The target was a PEGA domain-containing protein from unclassified Candidatus Rokubacteria.

Target sequence: MAGYLRVVLRDAAGLDVPGGRILLDGDDHGATPDTIEATLGDHRLAVTCLDRTVEPESRHVYVVACRPENAPVKRFTAA

Starting nanobody (VHH) binder, numbered sequentially along the chain: QVQLQESGGGLVQAGGSLRLSCAASEHIFSNSSLGWFRQAPGKEREFVAAISRSGRTTYYADSVKGRFTISRDNAKRTQYLQMSSLKPEDTAVYYCAASLYTGVSKSEKLYNYWGQGTQVTVSS

The predicted pose of the binder on its target:
């Protein structure tokens, strides 16, 4: 069974920010928001956005098996 | 005008060391994560190393891990690739790159600015 992460990029007011890219172990996994598949175990998750600082710089995540609709949500904030 | 400029390439014997430098304009350097890529003749350009804007996050290609070290000196607006234990397989043109995406990426398509490249040749 595969693991999944739901990745979102918001501003300080909580609104979705366009233009976010999902980085899993440095690899581009597409645009935020999205639910991405990940291998089980340890990963480094980040979101990057052109010309915007994103916090945190990255998250260490431990991926466990789940269905895509049950993916844990990982939130990043654009400044 | 040149926004990124590599230096430090050359001919070195296997087992030797080189340090590559890449100077960048201030606005590129201070707003960017930075990387090194390389291209051997007849091969696609491949990722070598990258470092975040903060310097806290680094990635290395498996083929260079433990032998190469990326660093950045924000005061000098220069990034470095220290290469040790060089092998003939490391022979390539090495490119400095900068990304306006501040997160660290191994994907060359997220890099906006590229140097002209510096040749590294490792003889056996």
């Amino acid at each position: 069974m595969a693991g999944y992460l739901r990745v979102v990029l918001r501003d300080a007011a909580g609104l979705d920010v366009p233009g976010g890219r999902i980085l899993l172990d440095g690899d581009d996994h597409g645009a935020t928001p999205d639910t991405i598949e990940a291998t089980l175990g340890d990963h480094r998750l980040a979101v990057t956005c052109l010309d915007r600082t994103v916090e945190p710089e990255s998250r260490h995540v431990y991926v466990v098996a789940c269905r895509p609709e049950n993916a844990p949500v990982k939130r990043f904030t654009a400044a | 005008q040149v926004q990124l400029q590599e230096s430090g390439g050359g001919l070195v014997q296997a087992g030797g060391s080189l340090r590559l430098s890449c100077a960048a304009s201030e606005h590129i350097f201070s707003n960017s994560s930075l990387g090194w890529f390389r291209q051997a003749p007849g091969k696609e350009r491949e990722f070598v190393a990258a470092i975040s804007r903060s310097g806290r996050t680094t990635y290395y290609a498996d083929s260079v891990k433990g032998r190469f070290t990326i660093s950045r000196d924000n005061a000098k607006r220069t990034q470095y690739l220290q290469m040790s234990s060089l092998k003939p397989e490391d022979t390539a043109v090495y490119y400095c790159a900068a990304s306006l995406y501040t997160g660290v990426s191994k994907s060359e398509k997220l890099y906006n600015y590229w140097g002209q490249g510096t040749q590294v040749t490792v003889s056996s």

All structures and binding effects described here were computed, and would need to be confirmed by experiment.

## Round 1: Y59Q and L110Y

With Y59Q and L110Y in the binder, the complex was predicted to be less stable than that of the starting design, which remained the incumbent. Originally, Y59 in CDR2 rested against target D25 and G26, and L110 in CDR3 against target D28. The variant could not be placed reliably on the target, so its contacts were unknown and neither change could be blamed individually.

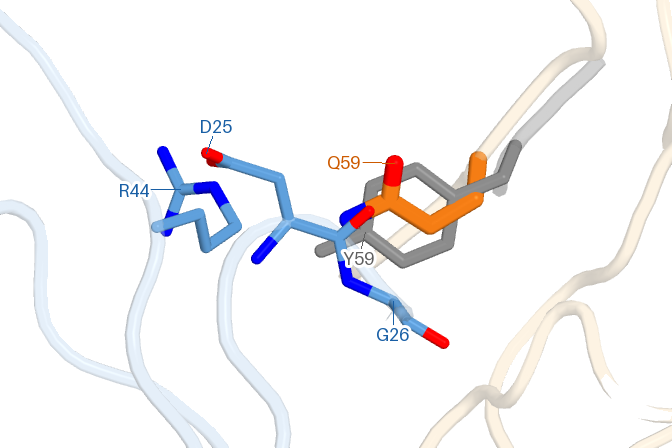
Y59Q is shown with target D25, G26 and R44, with the old side chain in gray, the new one in orange and target residues in blue. Here and below, any dashes link polar atoms that lie close in one sampled model; the text goes by what most predictions agree on, which may be fewer bonds.

## Round 2: S105P

On assessment, S105P was predicted to underperform the incumbent. In CDR3, S105 had touched target L23 and hydrogen-bonded to the backbone of target G26. No dependable binding geometry emerged for the variant. Proline lacks a hydroxyl and restricts the backbone, so it may have both removed that bond and distorted the loop.

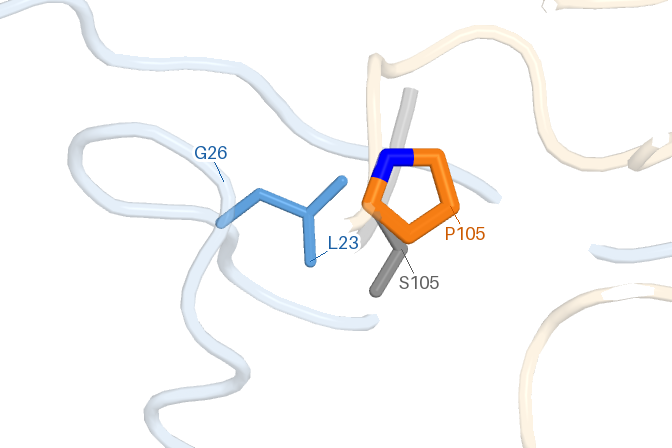
S105P is shown with target L23 and G26.

## Round 3: T102D and V104A

Together, T102D and V104A in CDR3 appeared to improve predicted binding greatly, and the variant became the incumbent. Binder D102 kept the backbone hydrogen bond to target T48 but lost the threonine's bond to the backbone of target R52. Binder A104, like the valine before it, only grazed target L23 and G26. Elsewhere, binder R56 came to rest against target E57, and binder S107 gained a hydrogen bond to the backbone of target D28.

The contacts at the changed positions did not explain the gain. The loop may have settled more favorably, but the credit could not be assigned to either change.

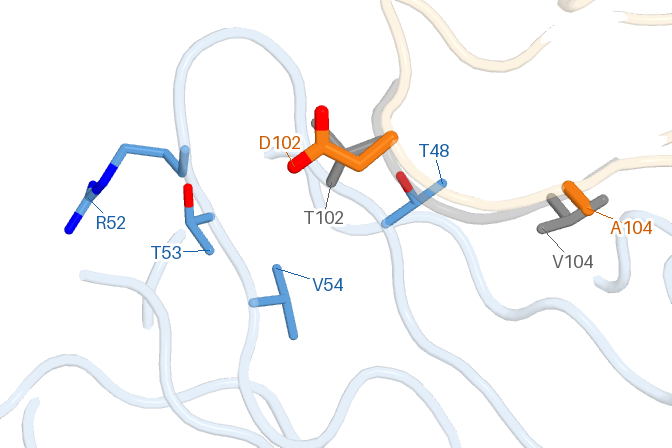
T102D and V104A are shown with target T48, R52, T53 and V54.

## Round 4: S52L and Y101F

For S52L with Y101F, the prediction was much weaker binding than the incumbent's. In CDR2, S52 had hydrogen-bonded to target E57, while Y101 in CDR3 had lain against target R21, T48, C49 and L50. Each change removed a hydroxyl, and leucine also brought nonpolar bulk to a position beside a carboxylate. Either could have mattered, and the variant's placement was too uncertain to distinguish them.

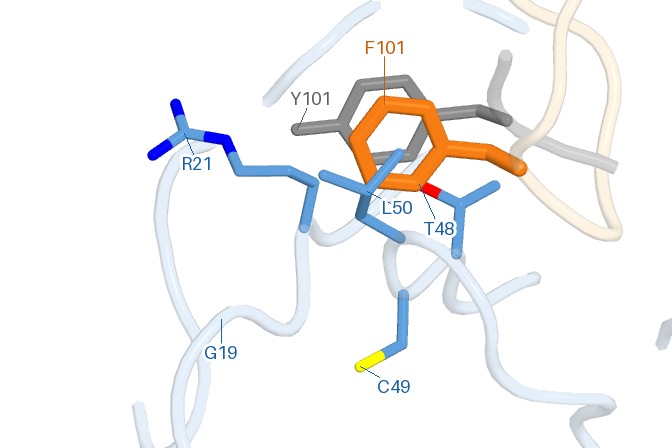
Y101F is shown with target G19, R21, T48, C49 and L50.

## Round 5: Y101S

When Y101S was put into the binder, predicted affinity fell sharply. The modelled complex was unreliable, but serine is too short to cover the surface that tyrosine occupied across target R21, T48, C49 and L50. The result suggested that a small hydroxyl-bearing side chain could not stand in for the aromatic one.

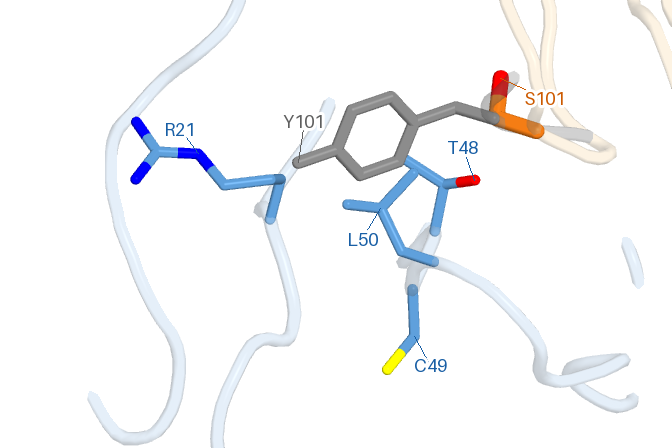
Y101S, overlaid on the incumbent's pose, is shown with target R21, T48, C49 and L50.

## Round 6: T57F and S107F

Once the binder acquired T57F and S107F, the complex was expected to be far less stable. In the incumbent, T57 in CDR2 hydrogen-bonded to target E57, and S107 in CDR3 to the backbone of target D28. A phenylalanine side chain can form neither bond and needs much more room. No credible pose was obtained, so lost polar contacts and crowding both remained possible causes, at either site.

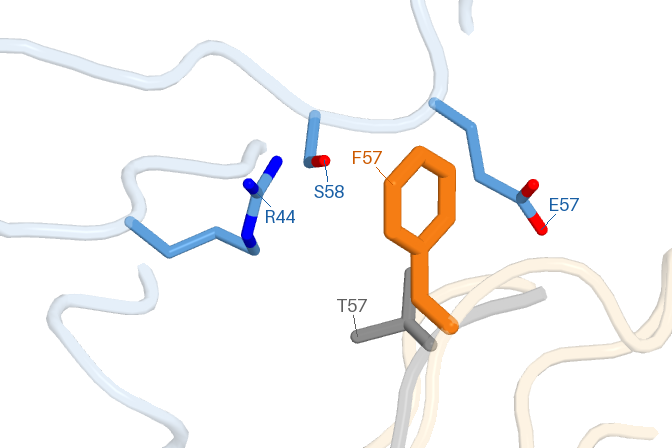
T57F is shown with target R44, E57 and S58.

## Round 7: S52D and Y59F

The binder carrying S52D and Y59F was computed to underperform the incumbent. Binder F59 lay against target D25, G26 and R44, just as the incumbent's tyrosine did. Binder D52, however, replaced a hydrogen bond to target E57 with a negative charge close to that carboxylate.

Other contacts shifted as well. Binder R56 and T57 lost their respective packing and hydrogen bond with target E57, and binder S107 lost its bond to target D28. New hydrogen bonds joined the binder S54 backbone to target E57, binder T57 to target S58, and binder D102 to the target V54 backbone. Charge repulsion was the likelier cause of the decline, although the changes were not tested separately.

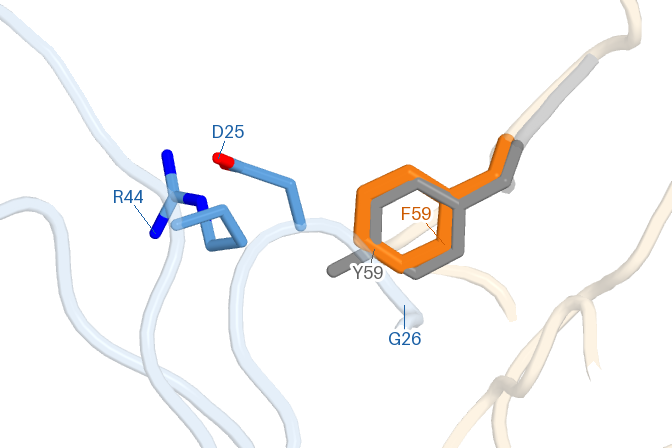
Y59F is shown with target D25, G26 and R44.

## Round 8: G103R

G103R appeared to impair predicted binding severely. This CDR3 glycine had approached target T48 closely enough to hydrogen-bond through its own backbone. The variant had no well-defined position on the target, plausibly because a long, charged side chain could not fit where the chains ran so close together.

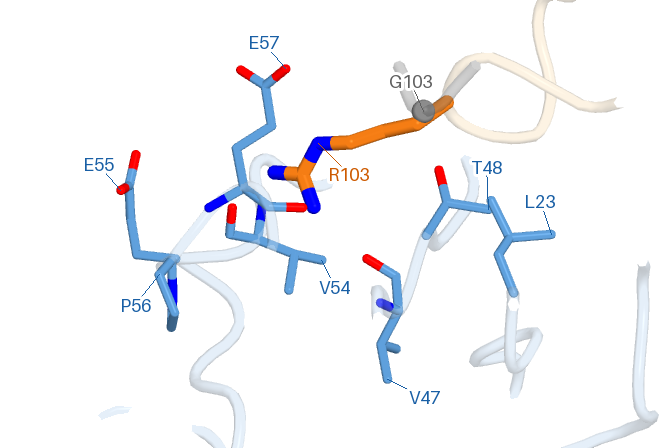
G103R, overlaid on the incumbent's pose, is shown with target L23, V47, T48, V54, E55, P56 and E57.

## Round 9: Y101W

For Y101W, the computed result was greatly weakened binding relative to the incumbent. Tryptophan still lay against target R21, T48, C49 and L50, so the contacts did not account for the loss. Because the much smaller serine had also fared badly, the site seemed to favor tyrosine's particular shape or chemistry over bulk alone.

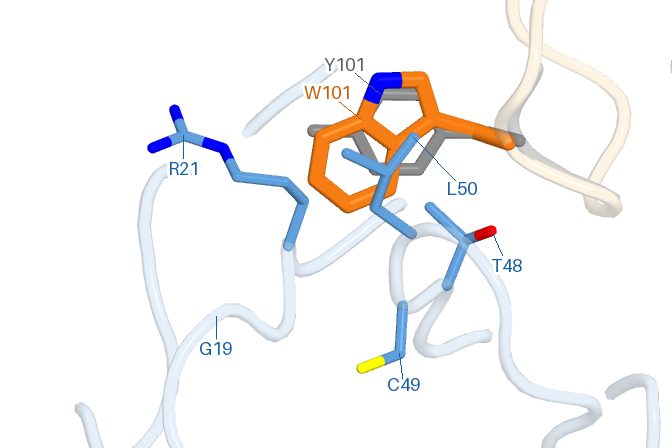
Y101W is shown with target G19, R21, T48, C49 and L50.

## Round 10: Y101Q and A104H

When Y101Q and A104H were introduced, predicted affinity dropped steeply. Glutamine removed the ring that had covered target R21 and T48 to L50, while histidine enlarged a residue that had only brushed target L23 and G26. The new contacts could not be established. Earlier results at binder position 101 suggested that losing tyrosine could suffice, leaving the effect of A104H unresolved.

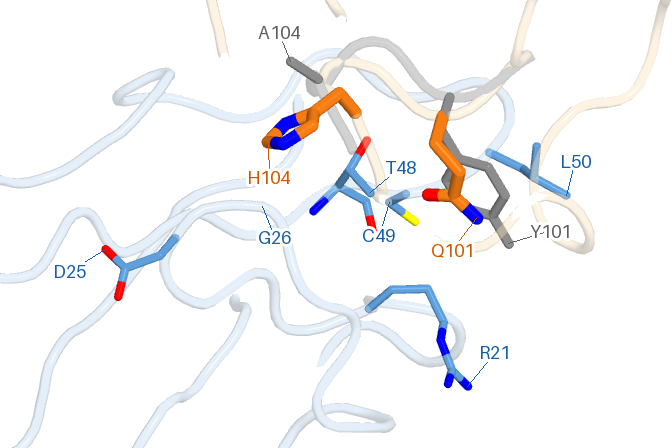
Y101Q and A104H, overlaid on the incumbent's pose, are shown with target R21, D25, G26, T48, C49 and L50.

## Round 11: L110Y

With L110Y alone, the complex was predicted to be much less stable. Binder L110 had sat against target D28, and the larger, more rigid tyrosine may not have fitted there, although no trustworthy pose was available to confirm this. The result made L110Y a plausible contributor to the loss in round 1, without showing that Y59Q was harmless.

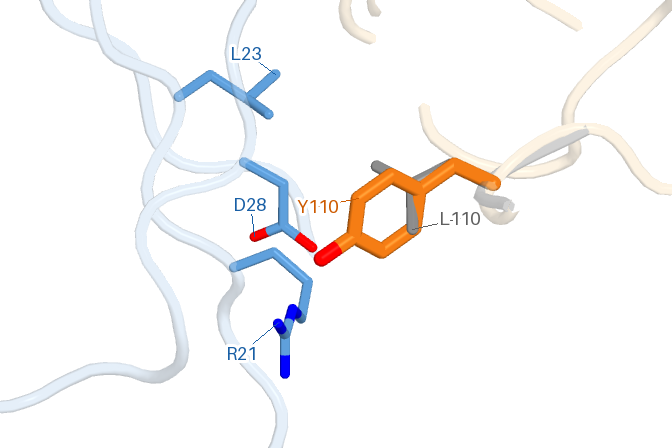
L110Y, overlaid on the incumbent's pose, is shown with target R21, L23 and D28.

## Round 12: D102S

On assessment, D102S was predicted to perform about like the incumbent, and D102 was retained. Serine preserved the backbone hydrogen bond to target T48, and binder R53 regained a hydrogen bond to target T53 seen in the starting design. A negative charge at binder position 102 thus seemed unnecessary. The gain in round 3 may instead have come from removing threonine, from V104A, or from both.

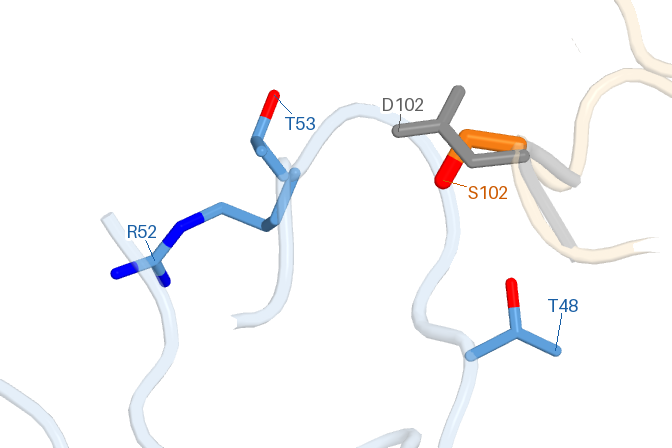
D102S is shown with target T48, R52 and T53.

## Round 13: S54Y

S54Y appeared to have essentially no effect on predicted binding and was not carried forward. The CDR2 serine had hydrogen-bonded to target E57, whereas tyrosine made only glancing contact with target T53 and E57. That bond seemed dispensable, perhaps because other CDR2 residues also engaged the carboxylate.

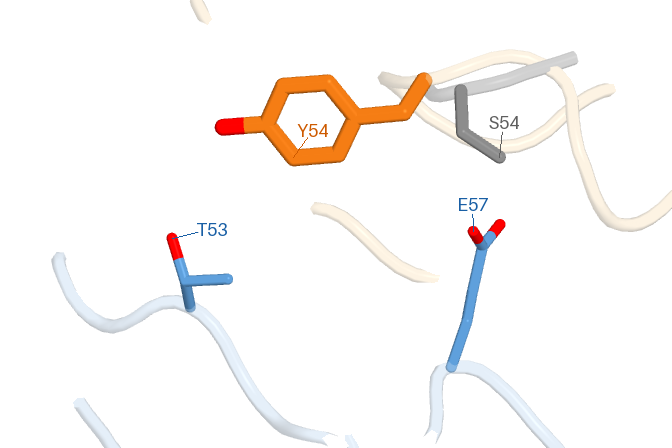
S54Y is shown with target T53 and E57.

## Round 14: G103A

For G103A, the prediction was greatly improved binding, and the variant became the incumbent. Alanine kept the backbone hydrogen bond to target T48 and now also nestled against that residue, while binder R56 lost its packing against target E57. The added methyl group probably filled a small gap and may have stiffened the loop. Taken with G103R, this suggested room for a small side chain but not for a long, charged one.

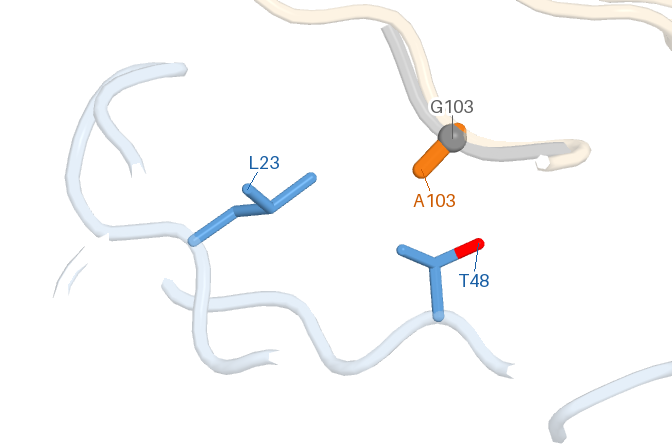
G103A is shown with target L23 and T48.

## Round 15: T57W

When T57W was put into the binder, predicted affinity held roughly steady, and the incumbent was kept. Tryptophan gave up the hydrogen bond to target E57 and instead lay against target R44 and E57, so new packing may have offset the lost bond. This tolerance of a large ring pointed toward S107F as the problem in round 6, although both the ring and the background sequence differed.

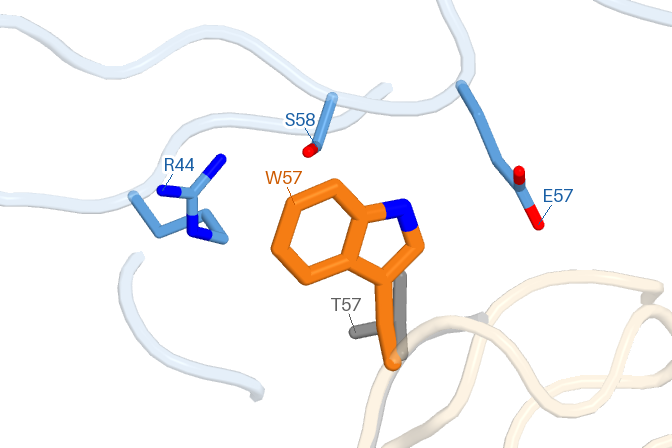
T57W is shown with target R44, E57 and S58.

## Round 16: N31R and S107T

With N31R and S107T, the complex was predicted to be more stable, and the variant became the incumbent. In CDR1, N31 had made no persistent target contact, whereas arginine reached target D51 and formed a salt bridge. Binder T107 kept the hydrogen bond to the backbone of target D28 and added packing against that residue, consistent with retaining a hydroxyl while gaining a methyl group.

Hydrogen bonds also appeared between binder R53 and target T53, between binder D102 and target T48, and between the backbones of binder L100 and target D51. Binder K109 lost its packing against target D28. Both changes were plausible contributors, but neither was tested alone.

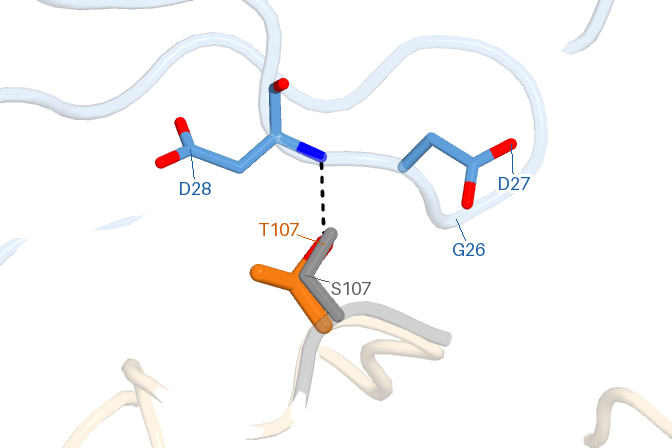
S107T is shown with target G26, D27 and D28.

## Final design

The best design overall carried N31R, T102D, G103A, V104A and S107T. It was predicted to bind far better than the starting design, and its interface was modelled with confidence.

Final sequence: QVQLQESGGGLVQAGGSLRLSCAASEHIFSRSSLGWFRQAPGKEREFVAAISRSGRTTYYADSVKGRFTISRDNAKRTQYLQMSSLKPEDTAVYYCAASLYDAASKTEKLYNYWGQGTQVTVSS

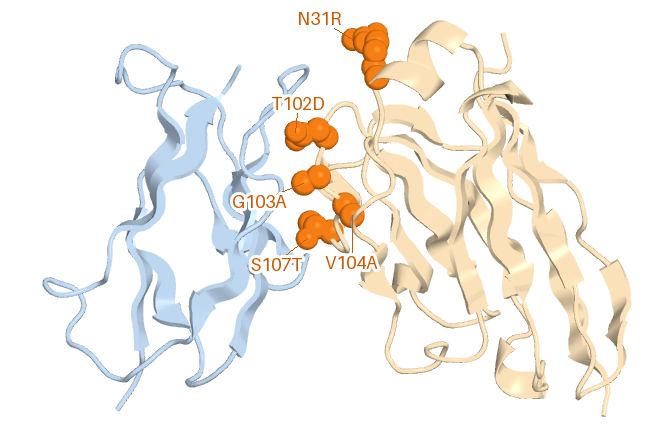
The whole final complex is shown with the target in pale blue, the binder in pale orange and the side chains that differ from the start as orange spheres.

## What the predictions favored

CDR3 carried most of the predicted interface. Binder L100 to A103 engaged the target from T48 to V54, with Y101 also reaching target R21, while binder S105 to T107 hydrogen-bonded to the backbones of target D25, G26 and D28. The predictions favored tyrosine at binder position 101 and alanine at 103, and accepted aspartate or serine at 102. Alanine at 104 and threonine at 107 were favored as members of paired changes. Serine at 105 and leucine at 110 were preferred to the replacements tried.

Outside CDR3, the favored designs complemented the target's acidic residues. Binder R31 paired with target D51, and target E57 received hydrogen bonds from binder S52, S54 and T57 and, in the final model, a salt bridge from binder R56. Binder positions 54 and 57 tolerated tyrosine and tryptophan, respectively, without benefit, and the ring of binder Y59 covered target D25 and G26.

In the binder, the predictions argued against replacing Y101, and against proline at 105, arginine at 103 and tyrosine at 110. On the weaker evidence of paired changes, they also discouraged aspartate or leucine at 52 and phenylalanine at 107. Within CDR3, they favored adjustments about the size of a methyl group over large additions of bulk.